Interviewer: The target is the outer membrane protein OmpA from Pseudomonadota, possibly a single domain of it: MNGAVLVLLAGIVAFLQHPAPDRVVLLPAPDGSVGKVIVSTAGGEKEIAQAYATAAVTPGGGVQSGSAAETEVATRYADVLQARPRRPASYLLYFQNDSDQLTDASQATLEALKQDVASRPVPEILVIGHTDLVGSSDYNDNLSLQRAQVIAGMLQQLGVQPKSLEVTGRGMREPLVPTANGVEEPRNRRVEVSVR

The starting nanobody, numbered sequentially along its chain, is: QVQLVQSGGGLVQAGGSLRLSCAASVRIFRINAMGWYRQAPGKQRELVADIRSSGKTSYADSGKGRFTISRDNAKNTVYLQMNRLKPEDTAVYYCHAYPSGLNSRAAWGQGTQVTVSS

In silico complex, binder last:
């Protein structure tokens, strides 16, 4: 006999089909943020929006809200929590001035990124190049892609083997620090690596 | 460090032509891109045109069809030919260059005044 056990991460919904009763537990993200979930049945609905809030289906088919202790969640749902997808992580990489080499800080970041990917069962990587607002859109589209391609090559040389590796350039369209046109901004001349 | 020396510019009547020059301290075929910005009083700096090491060019709409960017590798110089000039083209024109590499700082010329009288 199967009940549905739904363990929810912030912004992620995990639905487990197990025998009744059905119960939803809302988990916080690693940064402490919490989404919201509406649990609906023919007999009613409840919104839960706090960390470790619960919604359970009653014998009458309604929905009853509640809460669970963090230690109860960790113990009771250990197998489900171990199977959940890991949260995406984002890494920023910077080149040295007038060089194709990474800064020392970015070399350390690249090593941390390698370890993060190795810790994931099915890693997916998106490499996104960016520029500041100096130059034409066409020039910056190409430069941002070149930056991303160099970082992707470094990941491959380090033996990083993701399930997928996407490489793209955003040119000057997504500045980290807003500036006027034609203004140099080193914080915008970066590569973002998203690991999930 | 790339150094850029501008020449050309000056006063011209509307409908006239000017050619701006920008000479680089390094061989320009090794520079990722070179081009021109302009800034009128009280306005934001805007890109006018650029030329990449591949020879590909880009133009802002304000000068498209009237302005031509070109290069002479032997002279290490980039030119901006400006035809059918209008009073709204009046600005200080700045040559710029992006040296080779993934994080090279842009180099800028000293600026050249272009004044188009009505």
């Amino acid at each position: 006999m199967n009940g549905a056990v739904l363990v929810l991460l912030a912004g992620i919904v995990a639905f487990l089909q197990h025998p009744a009763p059905d119960r939803v537990v809302l988990l916080p993200a690693p940064d402490g943020s919490v989404g919201k979930v509406i649990v609906s049945t023919a007999g009613g609905e409840k919104e839960i929006a706090q960390a470790y809030a619960t919604a359970a289906v009653t014998p009458g088919g309604g929905v009853q809200s509640g809460s669970a202790a963090e230690t109860e969640v960790a113990t009771r749902y250990a197998d489900v929590l171990q199977a959940r997808p890991r949260r995406p992580a984002s890494y920023l990489l910077y080149f040295q001035n007038d060089s194709d080499q990474l800064t020392d800080a970015s070399q350390a970041t690249l090593e941390a990124l390698k370890q993060d990917v190795a810790s994931r069962p099915v890693p997916e990587i998106l490499v996104i190049g960016h520029t500041d607002l100096v130059g034409s859109s066409d020039y910056n589209d190409n430069l941002s892609l070149q930056r991303a391609q160099v970082i992707a090559g470094m990941l491959q040389q380090l033996g990083v083997q993701p399930k997928s590796l996407e490489v793209t350039g955003r040119g000057m369209r997504e500045p980290l620090v807003p500036t006027a046109n034609g203004v140099e901004e080193p914080r915008n001349r970066r590569v973002e690596v998203s690991v999930r | 460090q790339v150094q850029l020396v501008q020449s050309g510019g000056g006063l011209v009547q509307a409908g006239g032509s000017l050619r701006l020059s920008c000479a680089a301290s390094v061989r320009i075929f090794r520079i990722n891109a070179m081009g021109w910005y302009r800034q009128a009083p009280g306005k934001q700096r805007e890109l006018v045109a650029d030329i990449r090491s591949s020879g590909k060019t880009s133009y802002a709409d304000s000068g498209k069809g009237r302005f031509t960017i070109s290069r002479d590798n032997a002279k290490n110089t980039v030119y901006l030919q400006m035809n059918r000039l209008k009073p709204e083209d009046t600005a200080v024109y700045y040559c710029h260059a992006y040296p080779s590499g993934l994080n090279s700082r842009a180099a800028w010329g000293q600026g050249t005044q272009v004044t188009v009288s009505s």

Designer: All structures and binding effects here are computational predictions, not experimental measurements.

Interviewer: The first candidate combines N32W in the binder's CDR1 with G101Y in CDR3. How does it fare?

Designer: It underperforms in silico, so the starting nanobody remains the working design. Trp32 rests against the target's Tyr139 as asparagine did. Gly101 hardly met the target, whereas Tyr101 reaches its Asp98 and Ser99. The added contact doesn't explain the setback, and neither substitution can be singled out.

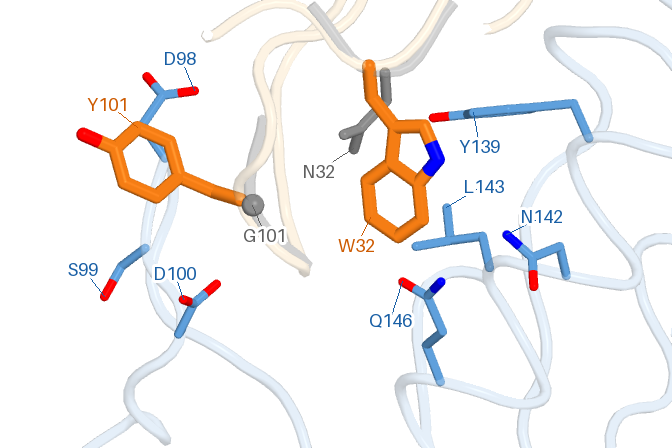
N32W and G101Y near the target's Asp98, Ser99 and Tyr139, with old side chains gray, new ones orange and target residues blue. Each close-up shows one of several predicted models, with close polar atoms joined by dashes; the description keeps to bonds found in a majority of the models.

Interviewer: What about G101R with L102E, both in CDR3?

Designer: This candidate is far less likely to bind, by the model, and is dropped. Neither new residue can be placed reliably. The binder's Leu102 sat against the target's Phe95, Asp100, Gln146, Arg147 and Val150. A charged glutamate may be costly in that partly greasy site, though the arginine could also be responsible.

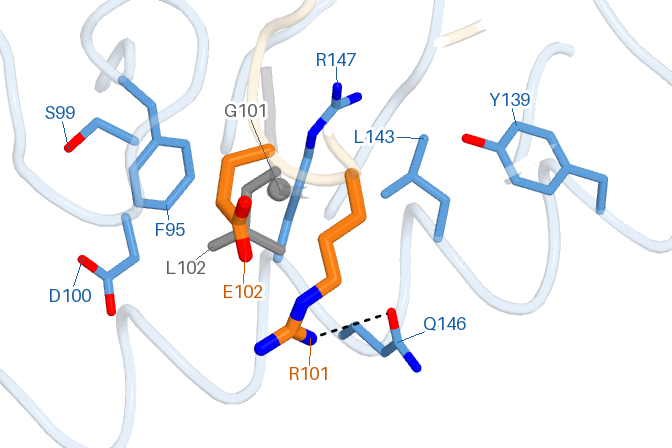
G101R and L102E beside the target's Phe95, Asp100 and Arg147.

Interviewer: And L102M alone?

Designer: The modelled interaction is essentially unchanged, and leucine stays. Methionine touches the same target residues and keeps the backbone hydrogen bonds to Asp100 and Arg147. The site seems to accept either sizeable hydrophobic side chain.

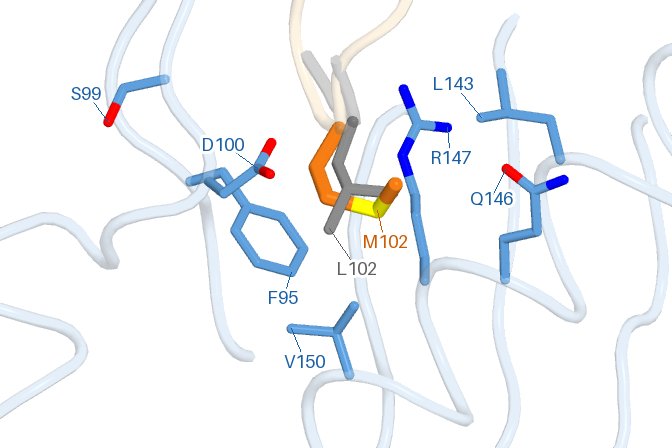
L102M among the target's Phe95, Gln146, Arg147 and Val150.

Interviewer: What happens with Y98H and G101S in CDR3?

Designer: The modelled interaction gets stronger, and this becomes the working design. Like the tyrosine, the binder's His98 lies against the target's Val134 and Tyr139 and hydrogen bonds to the Val134 backbone. It gives up the target's Gly135 but adds a hydrogen bond to Tyr139. Ser101 nestles against the target's Asp98 and Ser99, bonding to the Ser99 backbone as glycine did not. Either new polar contact might help.

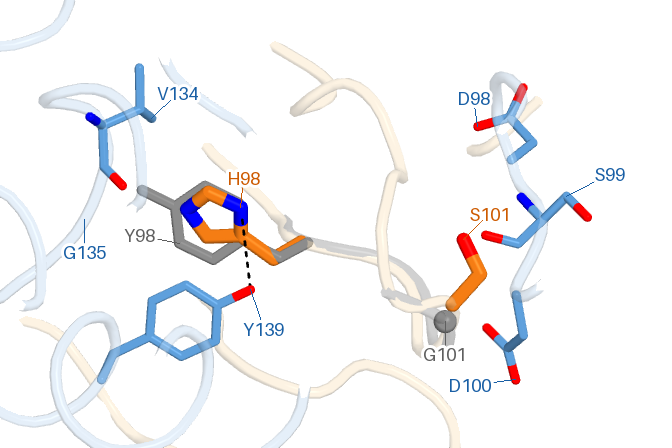
Y98H and G101S with the target's Asp98, Ser99, Val134 and Tyr139.

Interviewer: Next is D50T in CDR2 with R105I in CDR3.

Designer: The pair underperforms badly in silico and is discarded. The binder's Asp50 hydrogen bonded to the side chain and backbone of the target's Ser136, which threonine only grazes. Ile105 contacts the target's Asn97 and Asp98 but cannot keep arginine's salt bridge to Glu184. The binder's Arg52 also loses its salt bridge to the target's Asp138. These combined polar losses plausibly account for the drop.

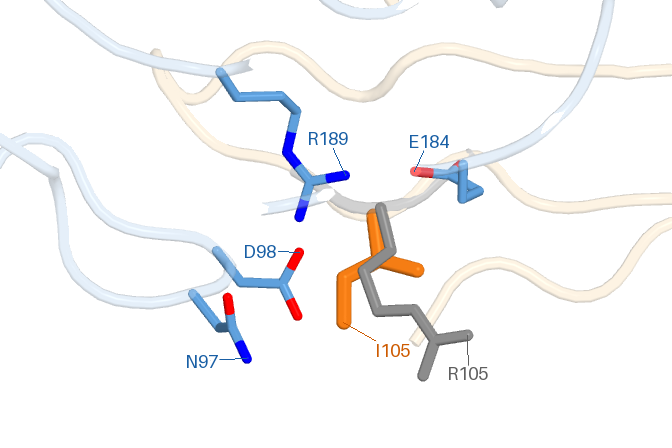
R105I near the target's Asn97, Asp98 and Glu184.

Interviewer: How does N103T do, in the middle of CDR3?

Designer: The modelled interaction gets much weaker, so asparagine stays. The binder's Asn103 hydrogen bonded to the target's Arg189 and the backbones of Phe95 and Gln96, while its own backbone paired with that of Asp98. Threonine merely leans on Asp98. Branching close to the main chain, it may keep the loop from lying properly.

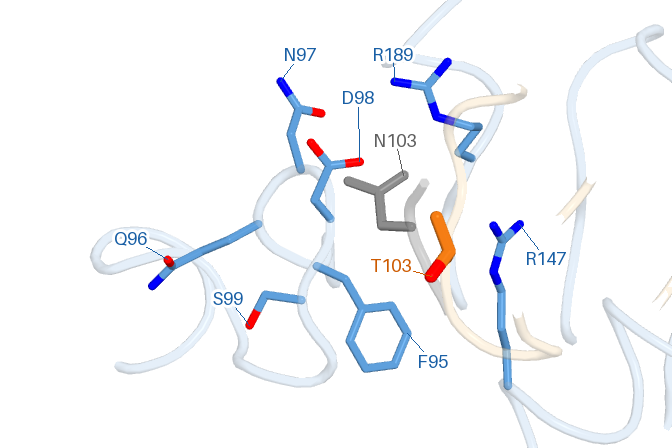
N103T beside the target's Phe95, Gln96, Asp98 and Arg189.

Interviewer: And N103L together with A106Y, further along that loop?

Designer: By the model, this is less likely to bind, and neither substitution is kept. Leu103 loses asparagine's hydrogen bonds and touches only the target's Ser99. Tyr106 retains alanine's backbone bond to the target's Glu184 and gains contact with Val134, but the binder's His98 loses its hold there. The tyrosine may simply displace an existing contact.

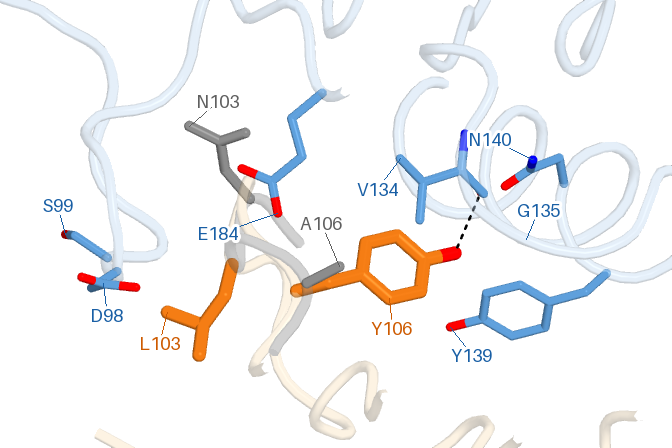
N103L and A106Y with the target's Ser99, Val134 and Glu184.

Interviewer: What do S104I and R105G do in CDR3?

Designer: They make the modelled interaction far weaker, leaving the working design as it is. Ile104 packs against the target's Asp98, which serine only brushed, while Gly105 forfeits the salt bridge to the target's Glu184. Trading a complementary charge for a hydrophobic group beside an acid looks unfavorable, though the two effects can't be separated.

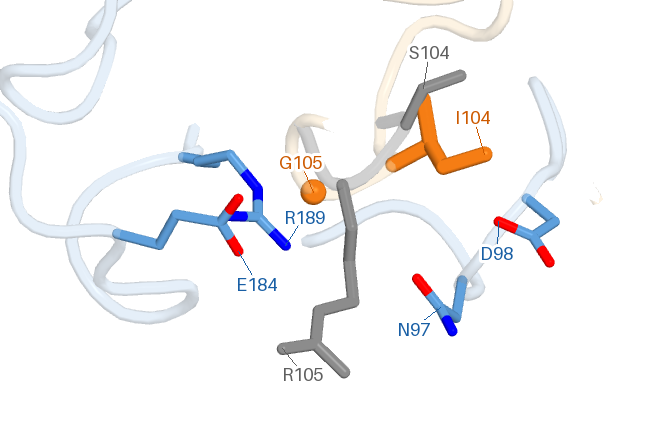
S104I and R105G near the target's Asp98 and Glu184.

Interviewer: What about D50N on its own, in CDR2?

Designer: It underperforms in silico, and aspartate is retained. Asn50 still hydrogen bonds to the target's Ser136 but loses the bond to its backbone. A carboxylate, accepting hydrogen bonds through both oxygens, probably suits this serine better than a neutral amide does.

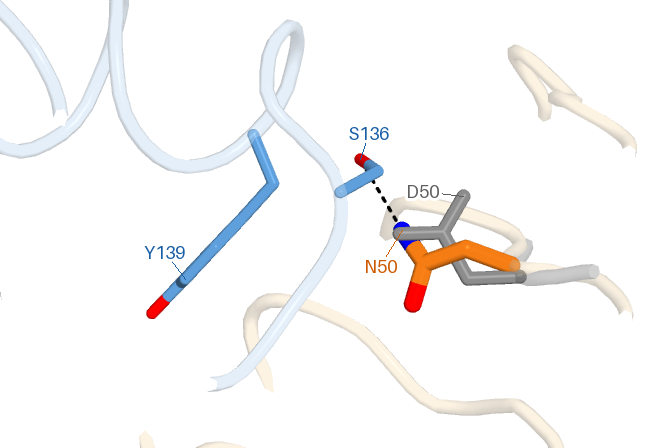
D50N beside the target's Ser136 and Tyr139.

Interviewer: Now take N32D in CDR1 with R52L in CDR2.

Designer: This candidate is more likely to bind, by the model, and both substitutions enter the working design. Asp32 meets the target's Tyr139 as asparagine did. Leu52 keeps arginine's packing on the target's Asp138 and Tyr139 but loses the salt bridge to Asp138. The binder's Arg105 gains a backbone bond to the target's Asp98, while other hydrogen bonds disappear. Leucine may suit the aromatic ring, but the contacts don't clearly explain the gain.

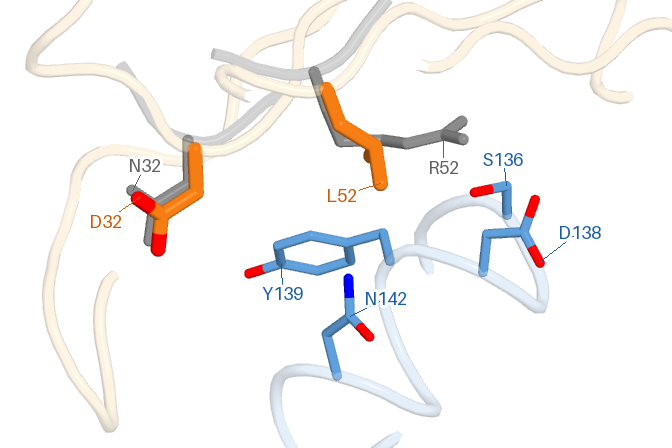
N32D and R52L around the target's Asp138 and Tyr139.

Interviewer: How does H98E fare in CDR3?

Designer: The modelled interaction weakens, so histidine stays. Glutamate still touches the target's Tyr139, but loses the hydrogen bond to it and the packing on Val134. A ring probably fits between those side chains better than a flexible acid.

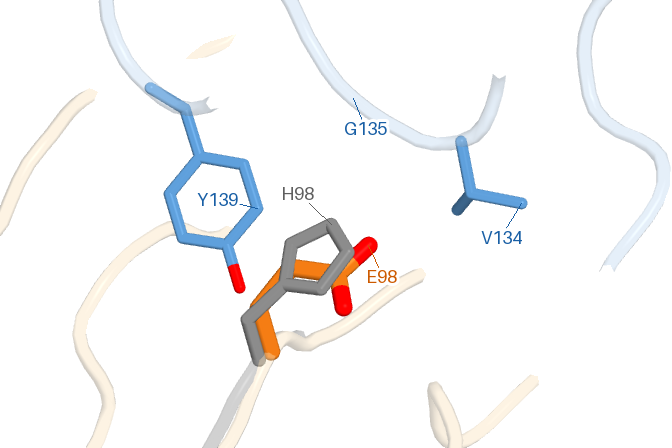
H98E with the target's Val134, Gly135 and Tyr139.

Interviewer: And N103G, in the same loop?

Designer: It outperforms the working design in silico and replaces it. Glycine sheds asparagine's side-chain bonds to the target's Phe95, Gln96, Asn97 and Arg189, yet keeps the backbone pairing with Asp98 and Ser99. The binder's Ser104 gains a hydrogen bond to the target's Tyr139, while His98 loses its own. Threonine and leucine lacked that backbone pairing, so main-chain fit may matter most here, with glycine allowing it at less strain.

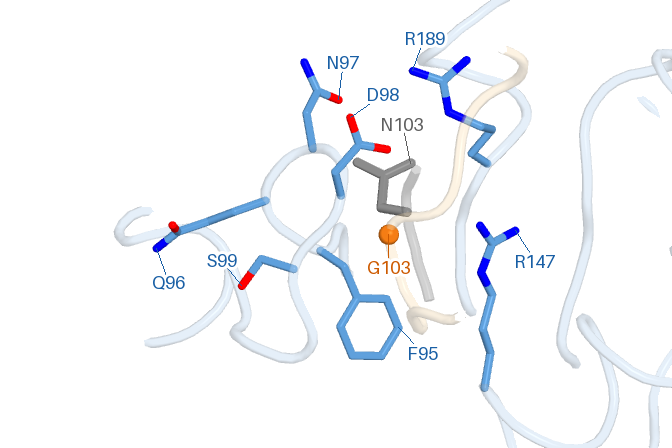
N103G alongside the target's Asp98, Ser99 and Arg189.

Interviewer: What does A106P do, late in CDR3?

Designer: It performs about equally in silico, and alanine stays. Proline preserves the contact with the target's Val134 and adds one with Glu184. Its rigid ring seems tolerated without offering an advantage.

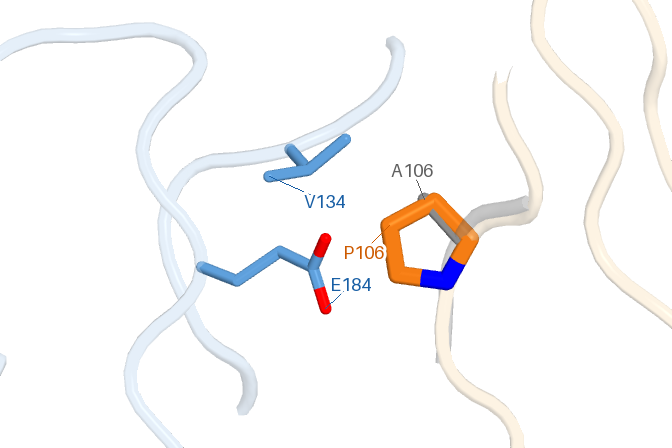
A106P near the target's Val134 and Glu184.

Interviewer: Next come H96N and S104G, both in CDR3.

Designer: Together they are less likely to bind, by the model, and are set aside. The binder's position 96 scarcely reaches the target with either residue. Gly104 loses serine's hydrogen bond to the target's Tyr139 and its backbone bond to Arg147. That is a plausible cause, although H96N may contribute.

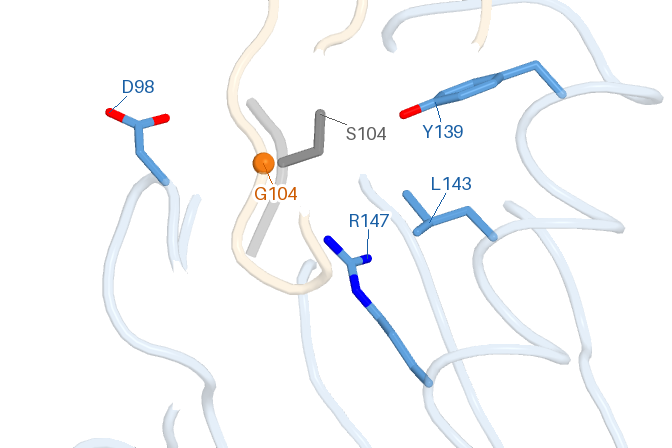
S104G with the target's Asp98, Tyr139 and Arg147.

Interviewer: And S104F by itself?

Designer: It underperforms by a wide margin in silico, so serine stays. Phenylalanine loses those same bonds and only skims the target's Asp98. The binder's Ser101, Arg105 and Ala106 lose packing too, suggesting that the bulky ring unsettles the surrounding loop.

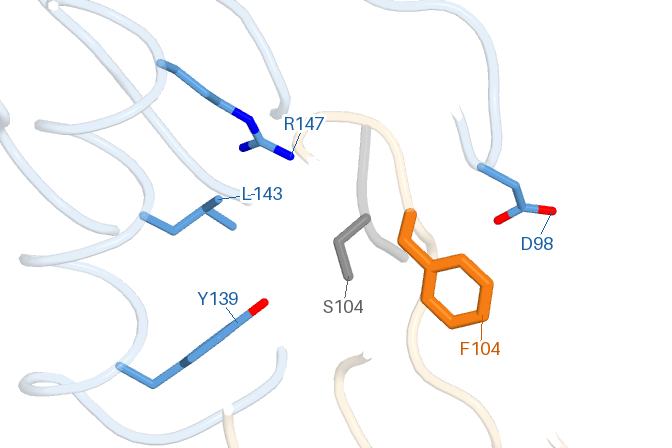
S104F among the target's Asp98, Tyr139, Leu143 and Arg147.

Interviewer: What about L102T in CDR3?

Designer: The modelled interaction gets weaker, and leucine is kept. Threonine holds the backbone bonds and adds a hydrogen bond to the target's Asp100, but no longer reaches Gln146. Given that methionine matched leucine, filling this site with hydrophobic bulk appears to be worth more than an extra polar bond.

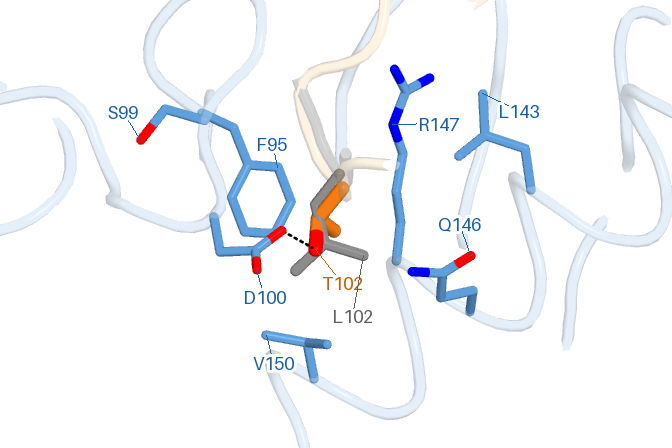
L102T beside the target's Phe95, Asp100, Gln146 and Val150.

Interviewer: How does S58G in CDR2 do with G103S in CDR3?

Designer: That candidate underperforms in silico and isn't carried forward. Gly58 loses a faint contact with the target's Ser136. Ser103 bonds to the target's Asp98, Ser99, Arg147 and Arg189, but lacks glycine's backbone-to-backbone pairing with Asp98. The binder also loses Ser104's bond to the target's Arg147 and Lys56's packing on the target's Asp138. Those losses may outweigh the new bonds, and either substitution could be responsible.

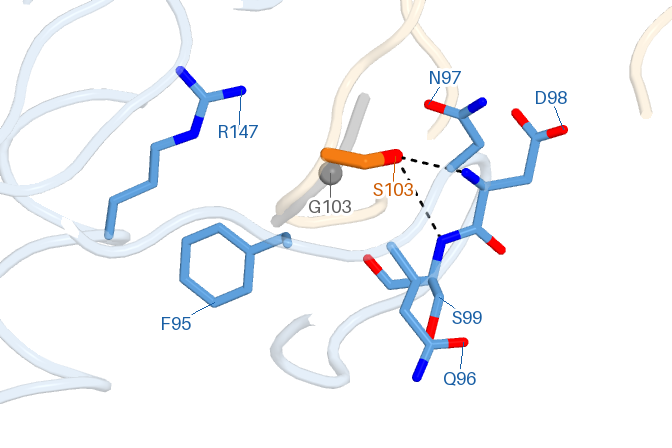
G103S with the target's Asn97, Asp98, Ser99 and Arg147.

Interviewer: And G103N with S104Y, side by side in CDR3?

Designer: The model makes this less likely to bind, so the working design stands. Asn103 regains its bonds to the target's Phe95, Gln96 and Arg189, but lacks the backbone pairing with Ser99. Tyr104 lies against the target's Asp98 and Ser99, abandoning serine's bonds to Tyr139 and Arg147, and the binder's Ser101 loses its packing. This fits a preference for small residues at both positions.

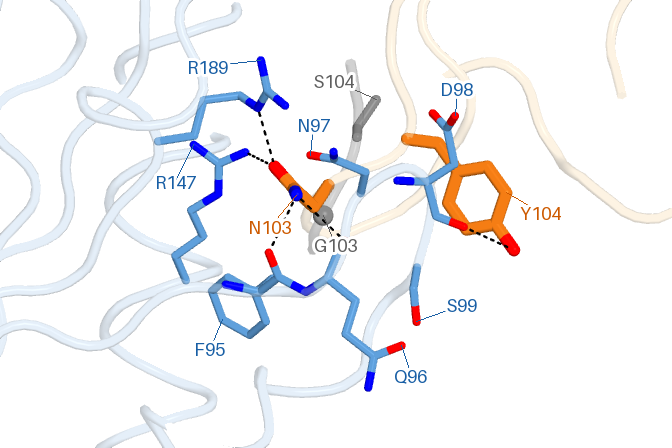
G103N and S104Y near the target's Phe95, Asp98, Ser99 and Arg147.

Interviewer: Which design comes out best overall?

Designer: The one carrying N32D, R52L, Y98H, G101S and N103G. Its interface is confidently predicted, and by the model it is far more likely to bind than the start. Its sequence is: QVQLVQSGGGLVQAGGSLRLSCAASVRIFRIDAMGWYRQAPGKQRELVADILSSGKTSYADSGKGRFTISRDNAKNTVYLQMNRLKPEDTAVYYCHAHPSSLGSRAAWGQGTQVTVSS

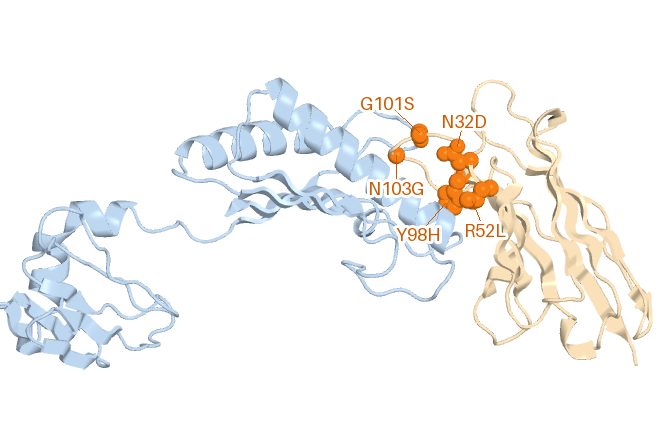
The whole final complex, with the target pale blue, the binder pale orange and side chains that differ from the start as orange spheres.

Interviewer: So what does this target want from a binder?

Designer: The predictions favor a CDR3 that lies closely along the target's loop at Asp98 and Ser99. On the binder, that means leucine or methionine at 102, filling the site by the target's Phe95 and Val150; glycine at 103 for backbone pairing; and serine at 104, bonding to the target's Tyr139 and Arg147. Ser101 and a positive Arg105 flank this stretch, though neither was varied alone.

Elsewhere they favor a ring such as histidine at binder position 98, against the target's Val134 and Tyr139, and aspartate at 50, gripping the target's Ser136. The binder's Asp32 and Leu52 sit against the target's Tyr139 and are supported only as a pair.

They disfavor glutamate at binder position 98, short or charged residues at 102, branched ones at 103, bulky ones at 104 and neutral ones at 50. Extra contacts that disturb the loop's fit tend to weaken the modelled interaction.